Side-chain recognition between a minibinder and a DUF3862 domain

Target, a DUF3862 domain-containing protein from Paenibacillus: MVAERHLPRKQAHRPKKQATITKEEFNKIENGQTYEEVAKIIGGPGELVAEAGTKGEKSHTVGYMYKGEGSPGANANFAFQDGKLVTKAQFGLK

Starting binder, a 64-residue minibinder: DDELREFVKELAERIAKLLAEVEGPVEAEFEVSGVEANPDFYETVREIYDRQLDRIRELLRARQ

Backbone model:
Amino acid sequence: MVAERHLPRKQAHRPKKQATITKEEFNKIENGQTYEEVAKIIGGPGELVAEAGTKGEKSHTVGYMYKGEGSPGANANFAFQDGKLVTKAQFGLK
Amino acid sequence: DDELREFVKELAERIAKLLAEVEGPVEAEFEVSGVEANPDFYETVREIYDRQLDRIRELLRARQ
């Protein structure tokens, strides 16, 4: 019981493994940005849901997904080709 | 590439329609720019939307 008193009320933890994205954040994201830039805008990493090709080659493509704020099931996804954002999509964000 | 844009648009519209069954009409936005259309890109986009369809199916199940 006393151990609860010693817990920091909050740790200086990096954002959780999956951050939630808002509509405002989605609107700040632009094609051509890197994954690191996108994750910084949202405040954390997305879930890697797709990858094809070989890292370092121009065709290498990766896709990330974020749960969103808004309707149940609100979300966004982002595809990066050769490290640069080439598609962004959102569904139900607010 | 207009063919590529239509491919992504069709997938996005399908997702928005299925999500509407969960919550009611939802707005969807998508933008494609600067992409080189190649097999790896198409494979990745299909995987993204397949994963998204699975999540929507789970949402529909949870409502029941």

The site is a face and an edge of the target's β-sheet. The binder's strand pairs with target V86, K88 and Q90, its first helix meets target F91 and the S71–G73 loop, and its second helix lies across the sheet near target A50, T61 and N77. All structures and binding outcomes here are computed, not measured. Each variant is made from the baseline, the best design so far, and compared with it. Swaps always name binder residues.

1. E36R/T44V is predicted to strengthen binding greatly. On the second helix, binder T44 hydrogen-bonds to the backbone of target A52 and T61. Valine gives up those bonds but packs against target A50, E51, A52, T61 and V62, suggesting a patch suited to a compact nonpolar group. Binder R36 keeps its loop's backbone bond to target Q81. Neither swap can be credited alone, and both enter the baseline.

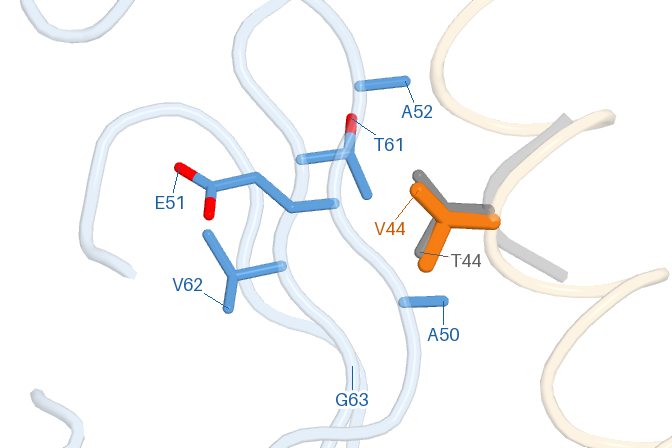
T44V beside target A50, A52, T61 and V62, with the old side chain gray, the new one orange and target residues blue. Throughout, dashed lines are the polar contacts of just the one model drawn; the discussion ignores those that don't recur across predictions.

2. D40N/Q52M is predicted to weaken binding sharply. Both sit on the second helix. Binder N40 adds a hydrogen bond to the backbone of target S59, while binder M52 still touches target N75 but leaves M65. The first helix also loses packing on target F91 and G73, which may outweigh the added bond.

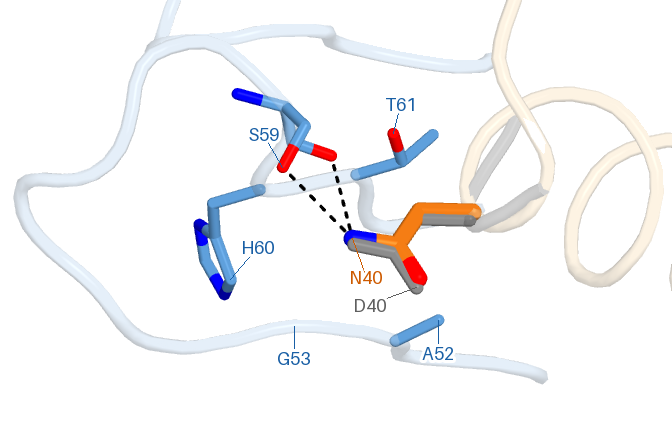
D40N among target A52, G53, S59 and T61.

3. With R55M/R63Y, the binder is predicted to bind much more weakly. Binder R55 forms a salt bridge with target E47 and packs against M65; methionine instead touches target N75. Farther along the helix, binder Y63 makes a new contact with target P72, which seems poor compensation for the lost charge pair.

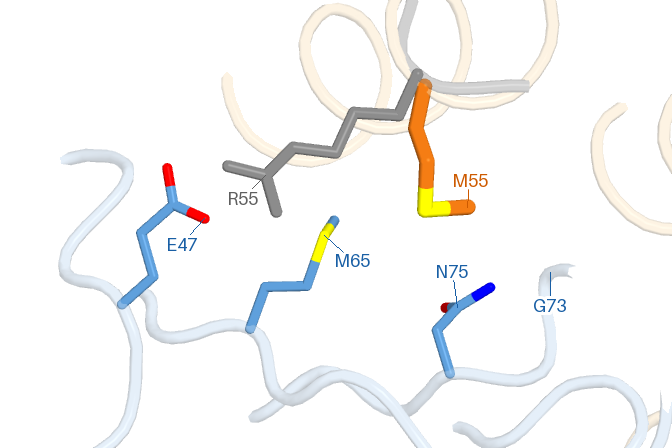
R55M near target E47, M65 and N75.

4. N38A/V44Y is predicted to weaken binding severely. In the baseline, binder loop residue N38 rests on target S59 and binder V44 lies close against the sheet. Tyrosine may be too bulky there, but the modelled complex is too uncertain to assign new contacts.

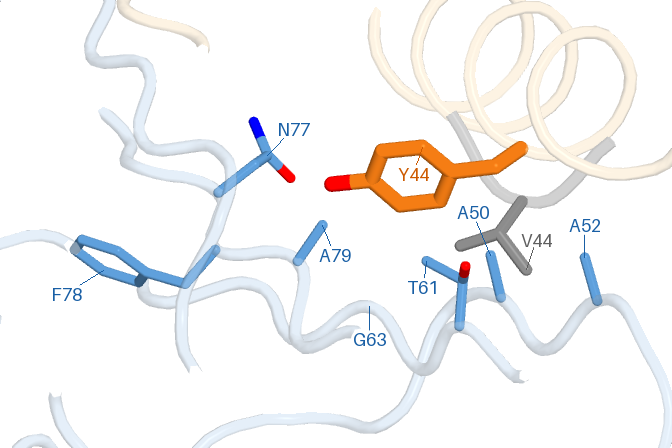
V44Y with target A50, T61, G63 and A79.

5. A28G/E43D is predicted to bind far more weakly. Glycine removes the strand methyl group that touches target F91, and aspartate shortens a helix side chain that meets target A52. Both generally favor their secondary structures less than the residues they replace, though no reliable binding geometry emerges to test this explanation.

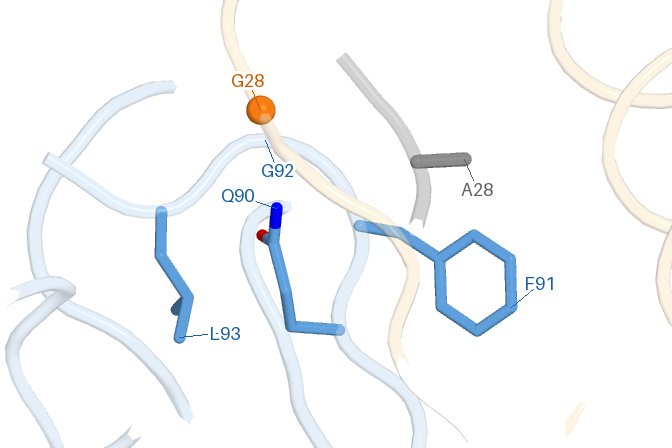
A28G near target Q90, F91 and G92, with the variant laid onto the baseline's pose.

6. For G34Q/V44Y, predicted binding falls steeply. Binder G34, in a loop, only grazes target Q81 and V86, and glutamine finds no lasting partner. Binder Y44 reaches target G63 and A79 but loses E51, A52 and V62. This second setback with tyrosine suggests that a large ring fits poorly here.

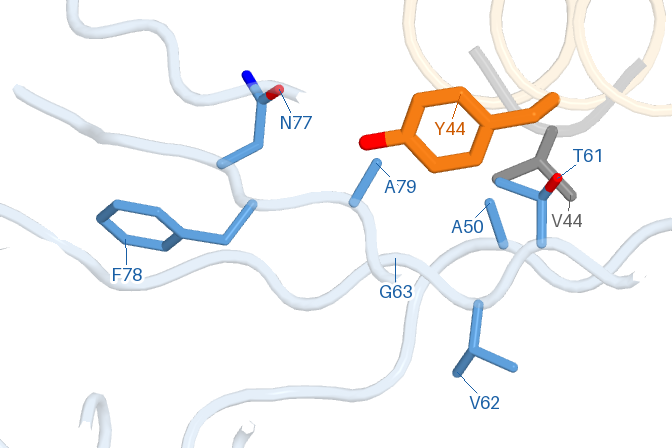
V44Y against target A50, T61, G63 and A79.

7. A12E/R36Y is predicted to weaken binding greatly. Binder Y36 retains the backbone bond to target Q81 and adds packing on K58 and S59. On the first helix, binder E12 still touches target F91, but now places a carboxylate beside an aromatic ring, plausibly at a cost in desolvation.

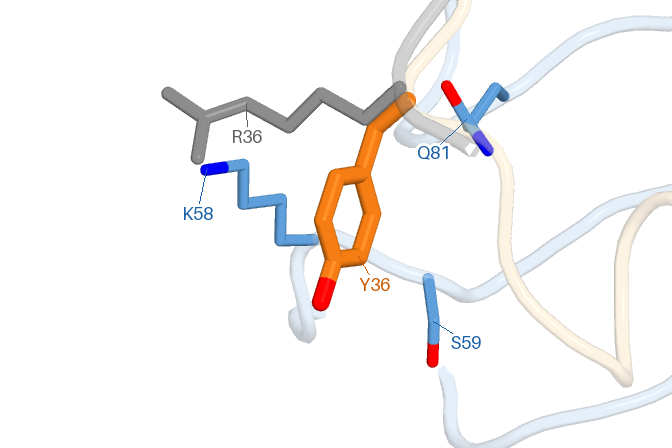
R36Y beside target K58, S59 and Q81.

8. A28L/S33G is predicted to bind more tightly. Leucine offers target F91 more nonpolar surface than alanine does, and binder A16 joins the packing on that ring. Just past the strand, binder G33 gives up serine's hydrogen bond to target N31 but preserves backbone pairing with target V86. Fuller burial of the ring may explain the gain, although the swaps are not separated. Both join the baseline.

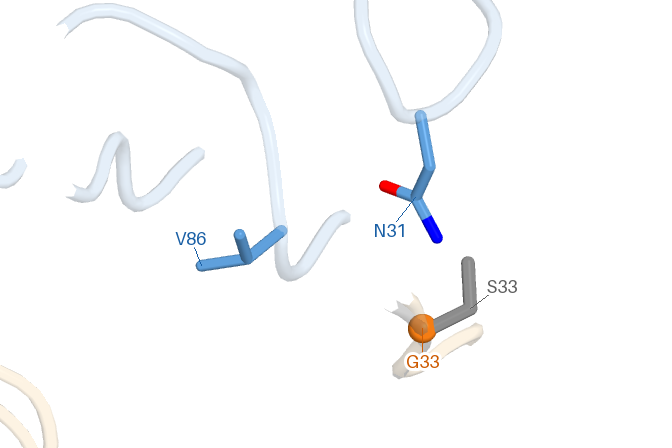
S33G near target N31 and V86.

9. E23A/V35P is predicted to weaken binding. From the first helix, binder E23 hydrogen-bonds to target S71 and the backbone of G73; alanine keeps only the packing on target P72. Binder P35 scarcely reaches target V86, and the neighboring backbone bond to target Q81 disappears. Either loss could matter.

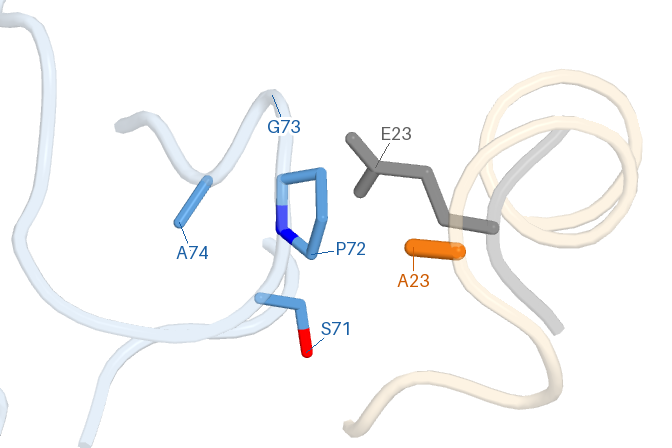
E23A at the loop containing target S71, P72 and G73.

10. A large loss of binding is predicted for E29D/R36W. In the baseline, binder E29 meets target Q90 through backbone pairing, a further hydrogen bond and packing, while binder R36 bonds to target Q81 through the backbone. Aspartate has less reach and tryptophan is bulky, but the variant's placement is too doubtful to reveal a cause.

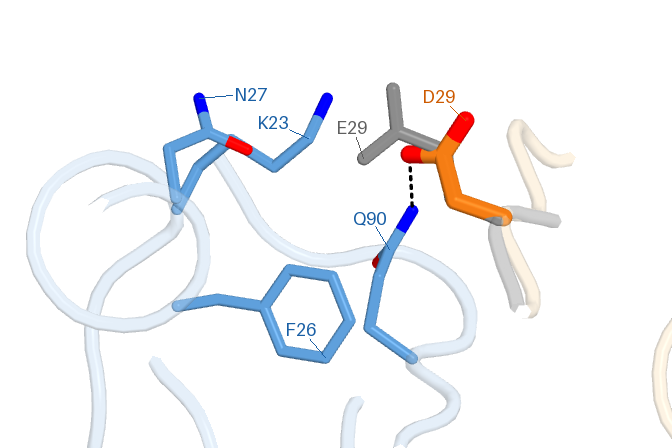
E29D near target K23, F26, N27 and Q90.

11. V35P/Q52N is predicted to bind much more weakly. This time binder P35 packs on target Q81 and V86. Binder N52 keeps glutamine's hydrogen bond to target N75 but loses M65, and the first helix loses contacts with target P72 and G73. The shorter amide may be unable to serve both of its partners.

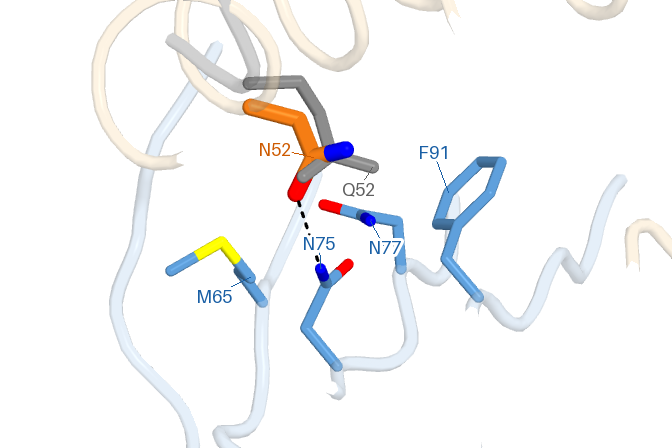
Q52N among target M65, N75, N77 and F91.

12. Y49F/Q52N is predicted to weaken binding substantially. Binder Y49, on the second helix, packs on target F91, whereas phenylalanine holds no stable contact. Binder N52 trades target M65 and N75 for a hydrogen bond to N77 and packing on F91. Binder A12, I15 and A16 all lose that ring, suggesting a disrupted hydrophobic cluster.

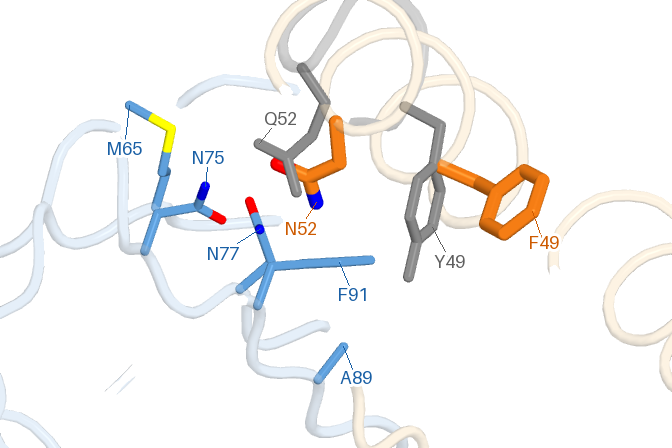
Q52N and Y49F near target M65, N75, N77 and F91.

13. With V26I/V35L, predicted binding is far weaker. Binder loop position 26 merely brushes target G92 with either side chain. Binder L35, although larger than valine, has less contact with target V86, and the adjacent backbone bond to target Q81 is lost. Shape seems to count for more than added hydrophobic bulk.

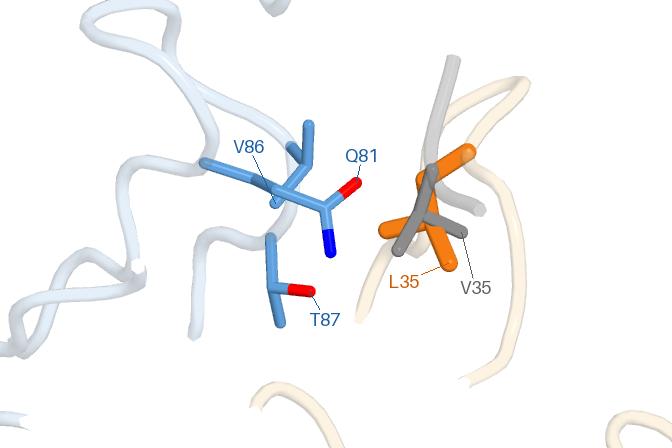
V35L beside target Q81, V86 and T87.

14. E27K/E43M is predicted to weaken binding markedly. Charge reversal at binder loop position 27 removes a salt bridge with target K23, although backbone pairing with target G92 survives and a backbone bond to Q90 appears. Binder M43 touches target A52 just as glutamate does. Electrostatics may be responsible, even though binder E29 takes over the salt bridge.

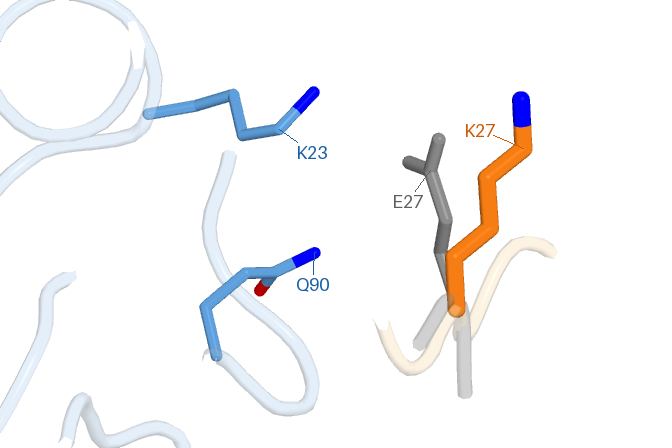
E27K near target K23 and Q90.

15. A12V/E29I is predicted to bind far more weakly. Binder V12 remains against target F91. Binder I29 preserves strand pairing and packing with target Q90 and adds F26, but loses glutamate's extra hydrogen bond to Q90. That loss, or crowding by valine, could contribute.

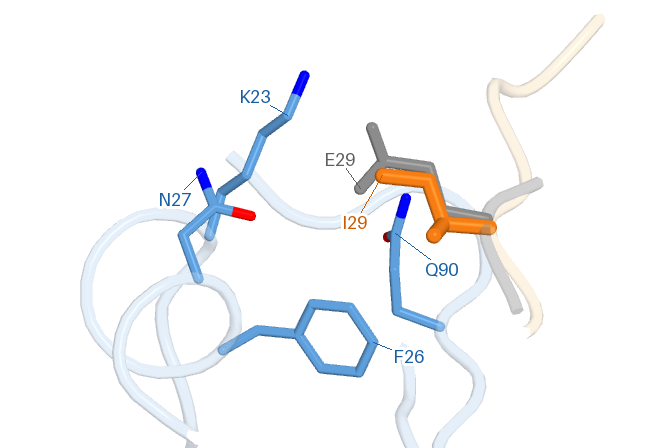
E29I with target K23, F26 and Q90.

16. E23A/G33S is predicted to weaken binding. Serine restores the hydrogen bond to target N31, while alanine again forfeits those to target S71 and G73. Two similar outcomes with E23A suggest that the glutamate helps anchor the first helix.

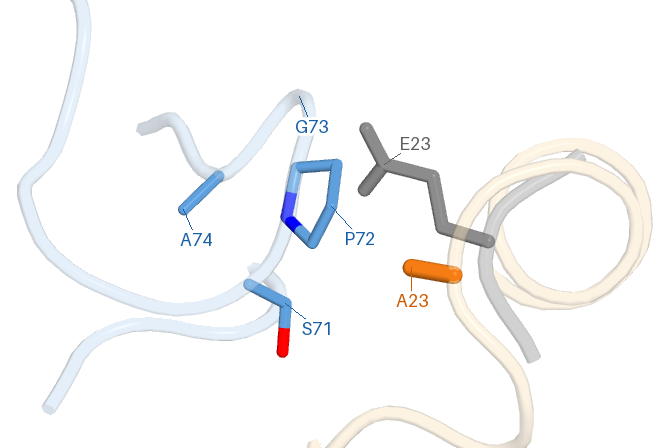
E23A beside target S71, P72 and G73.

17. Much weaker binding is predicted for V44N/R55Q. Binder N44 loses valine's broad packing and only skims target T61. In this baseline, binder R55 lies against the like-charged target K67 and hydrogen-bonds to the backbone of P72; glutamine instead touches target M65. Any relief of repulsion appears too small to offset the lost contacts.

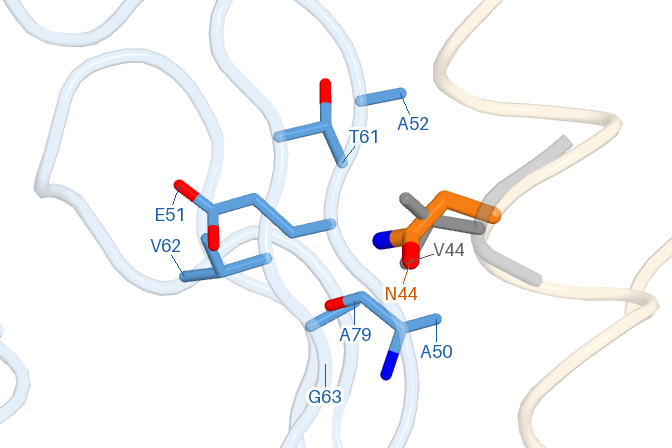
V44N among target A50, A52, T61 and V62.

18. A12V/I48M is predicted to weaken binding greatly. On the second helix, methionine keeps isoleucine's contacts with target G63 and N77 and adds V49 and F78. Binder V12 still meets target F91, but binder A16 no longer does. The contacts do not clearly explain so large a decline, though valine at position 12 again accompanies one.

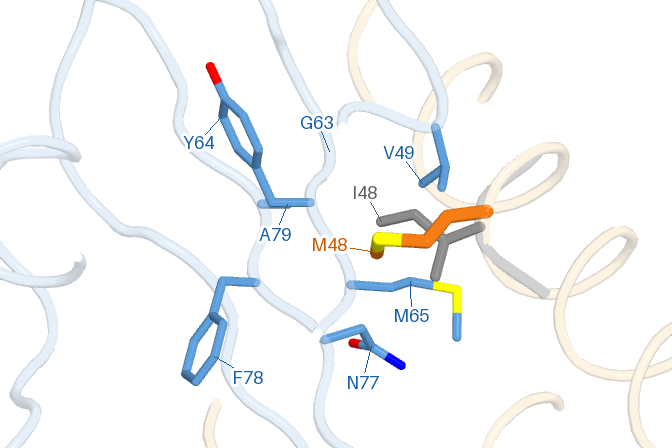
I48M against target V49, G63, N77 and F78.

The best design overall is variant 8, which carries A28L/S33G/E36R/T44V. Its interface is modelled with confidence, and it is predicted to bind much more tightly than the starting binder.

Final sequence: DDELREFVKELAERIAKLLAEVEGPVELEFEVGGVRANPDFYEVVREIYDRQLDRIRELLRARQ

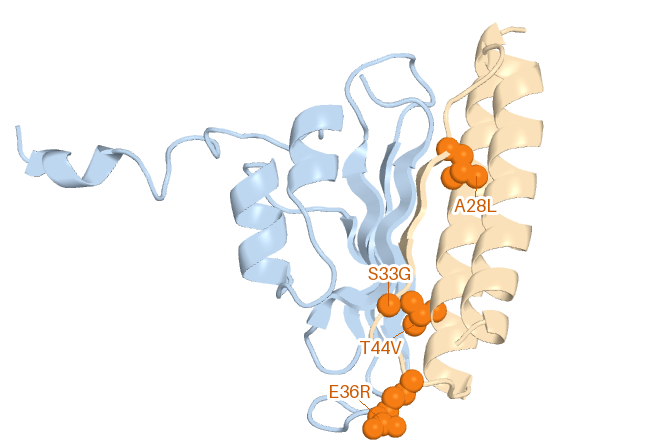
The whole final complex, with the target pale blue, the binder pale orange and side chains that differ from the start as orange spheres.

Because every variant pairs two swaps, the preferences of single positions remain inferences. The predictions favor a binder whose backbone at positions 27, 29, 31 and 33 pairs with target G92, Q90, K88 and V86. They favor enclosing target F91 with binder L28, I15, Y49 and small alanines at 12 and 16. Compact, branched nonpolar side chains suit the sheet: binder V44 near target A50 and T61, I48 over target G63, and V35 against target V86.

Around this core, the predictions favor polar side chains with sufficient reach: binder E23 for the target's S71–G73 loop, E27 for target K23, E29 for target Q90, Q52 for target M65 and N75, and R55 near target P72. They disfavor tyrosine or asparagine at binder position 44, larger residues at 12, proline or leucine at 35, aromatics at 36, charge reversal at 27, and trading the long polar side chains for shorter or nonpolar ones.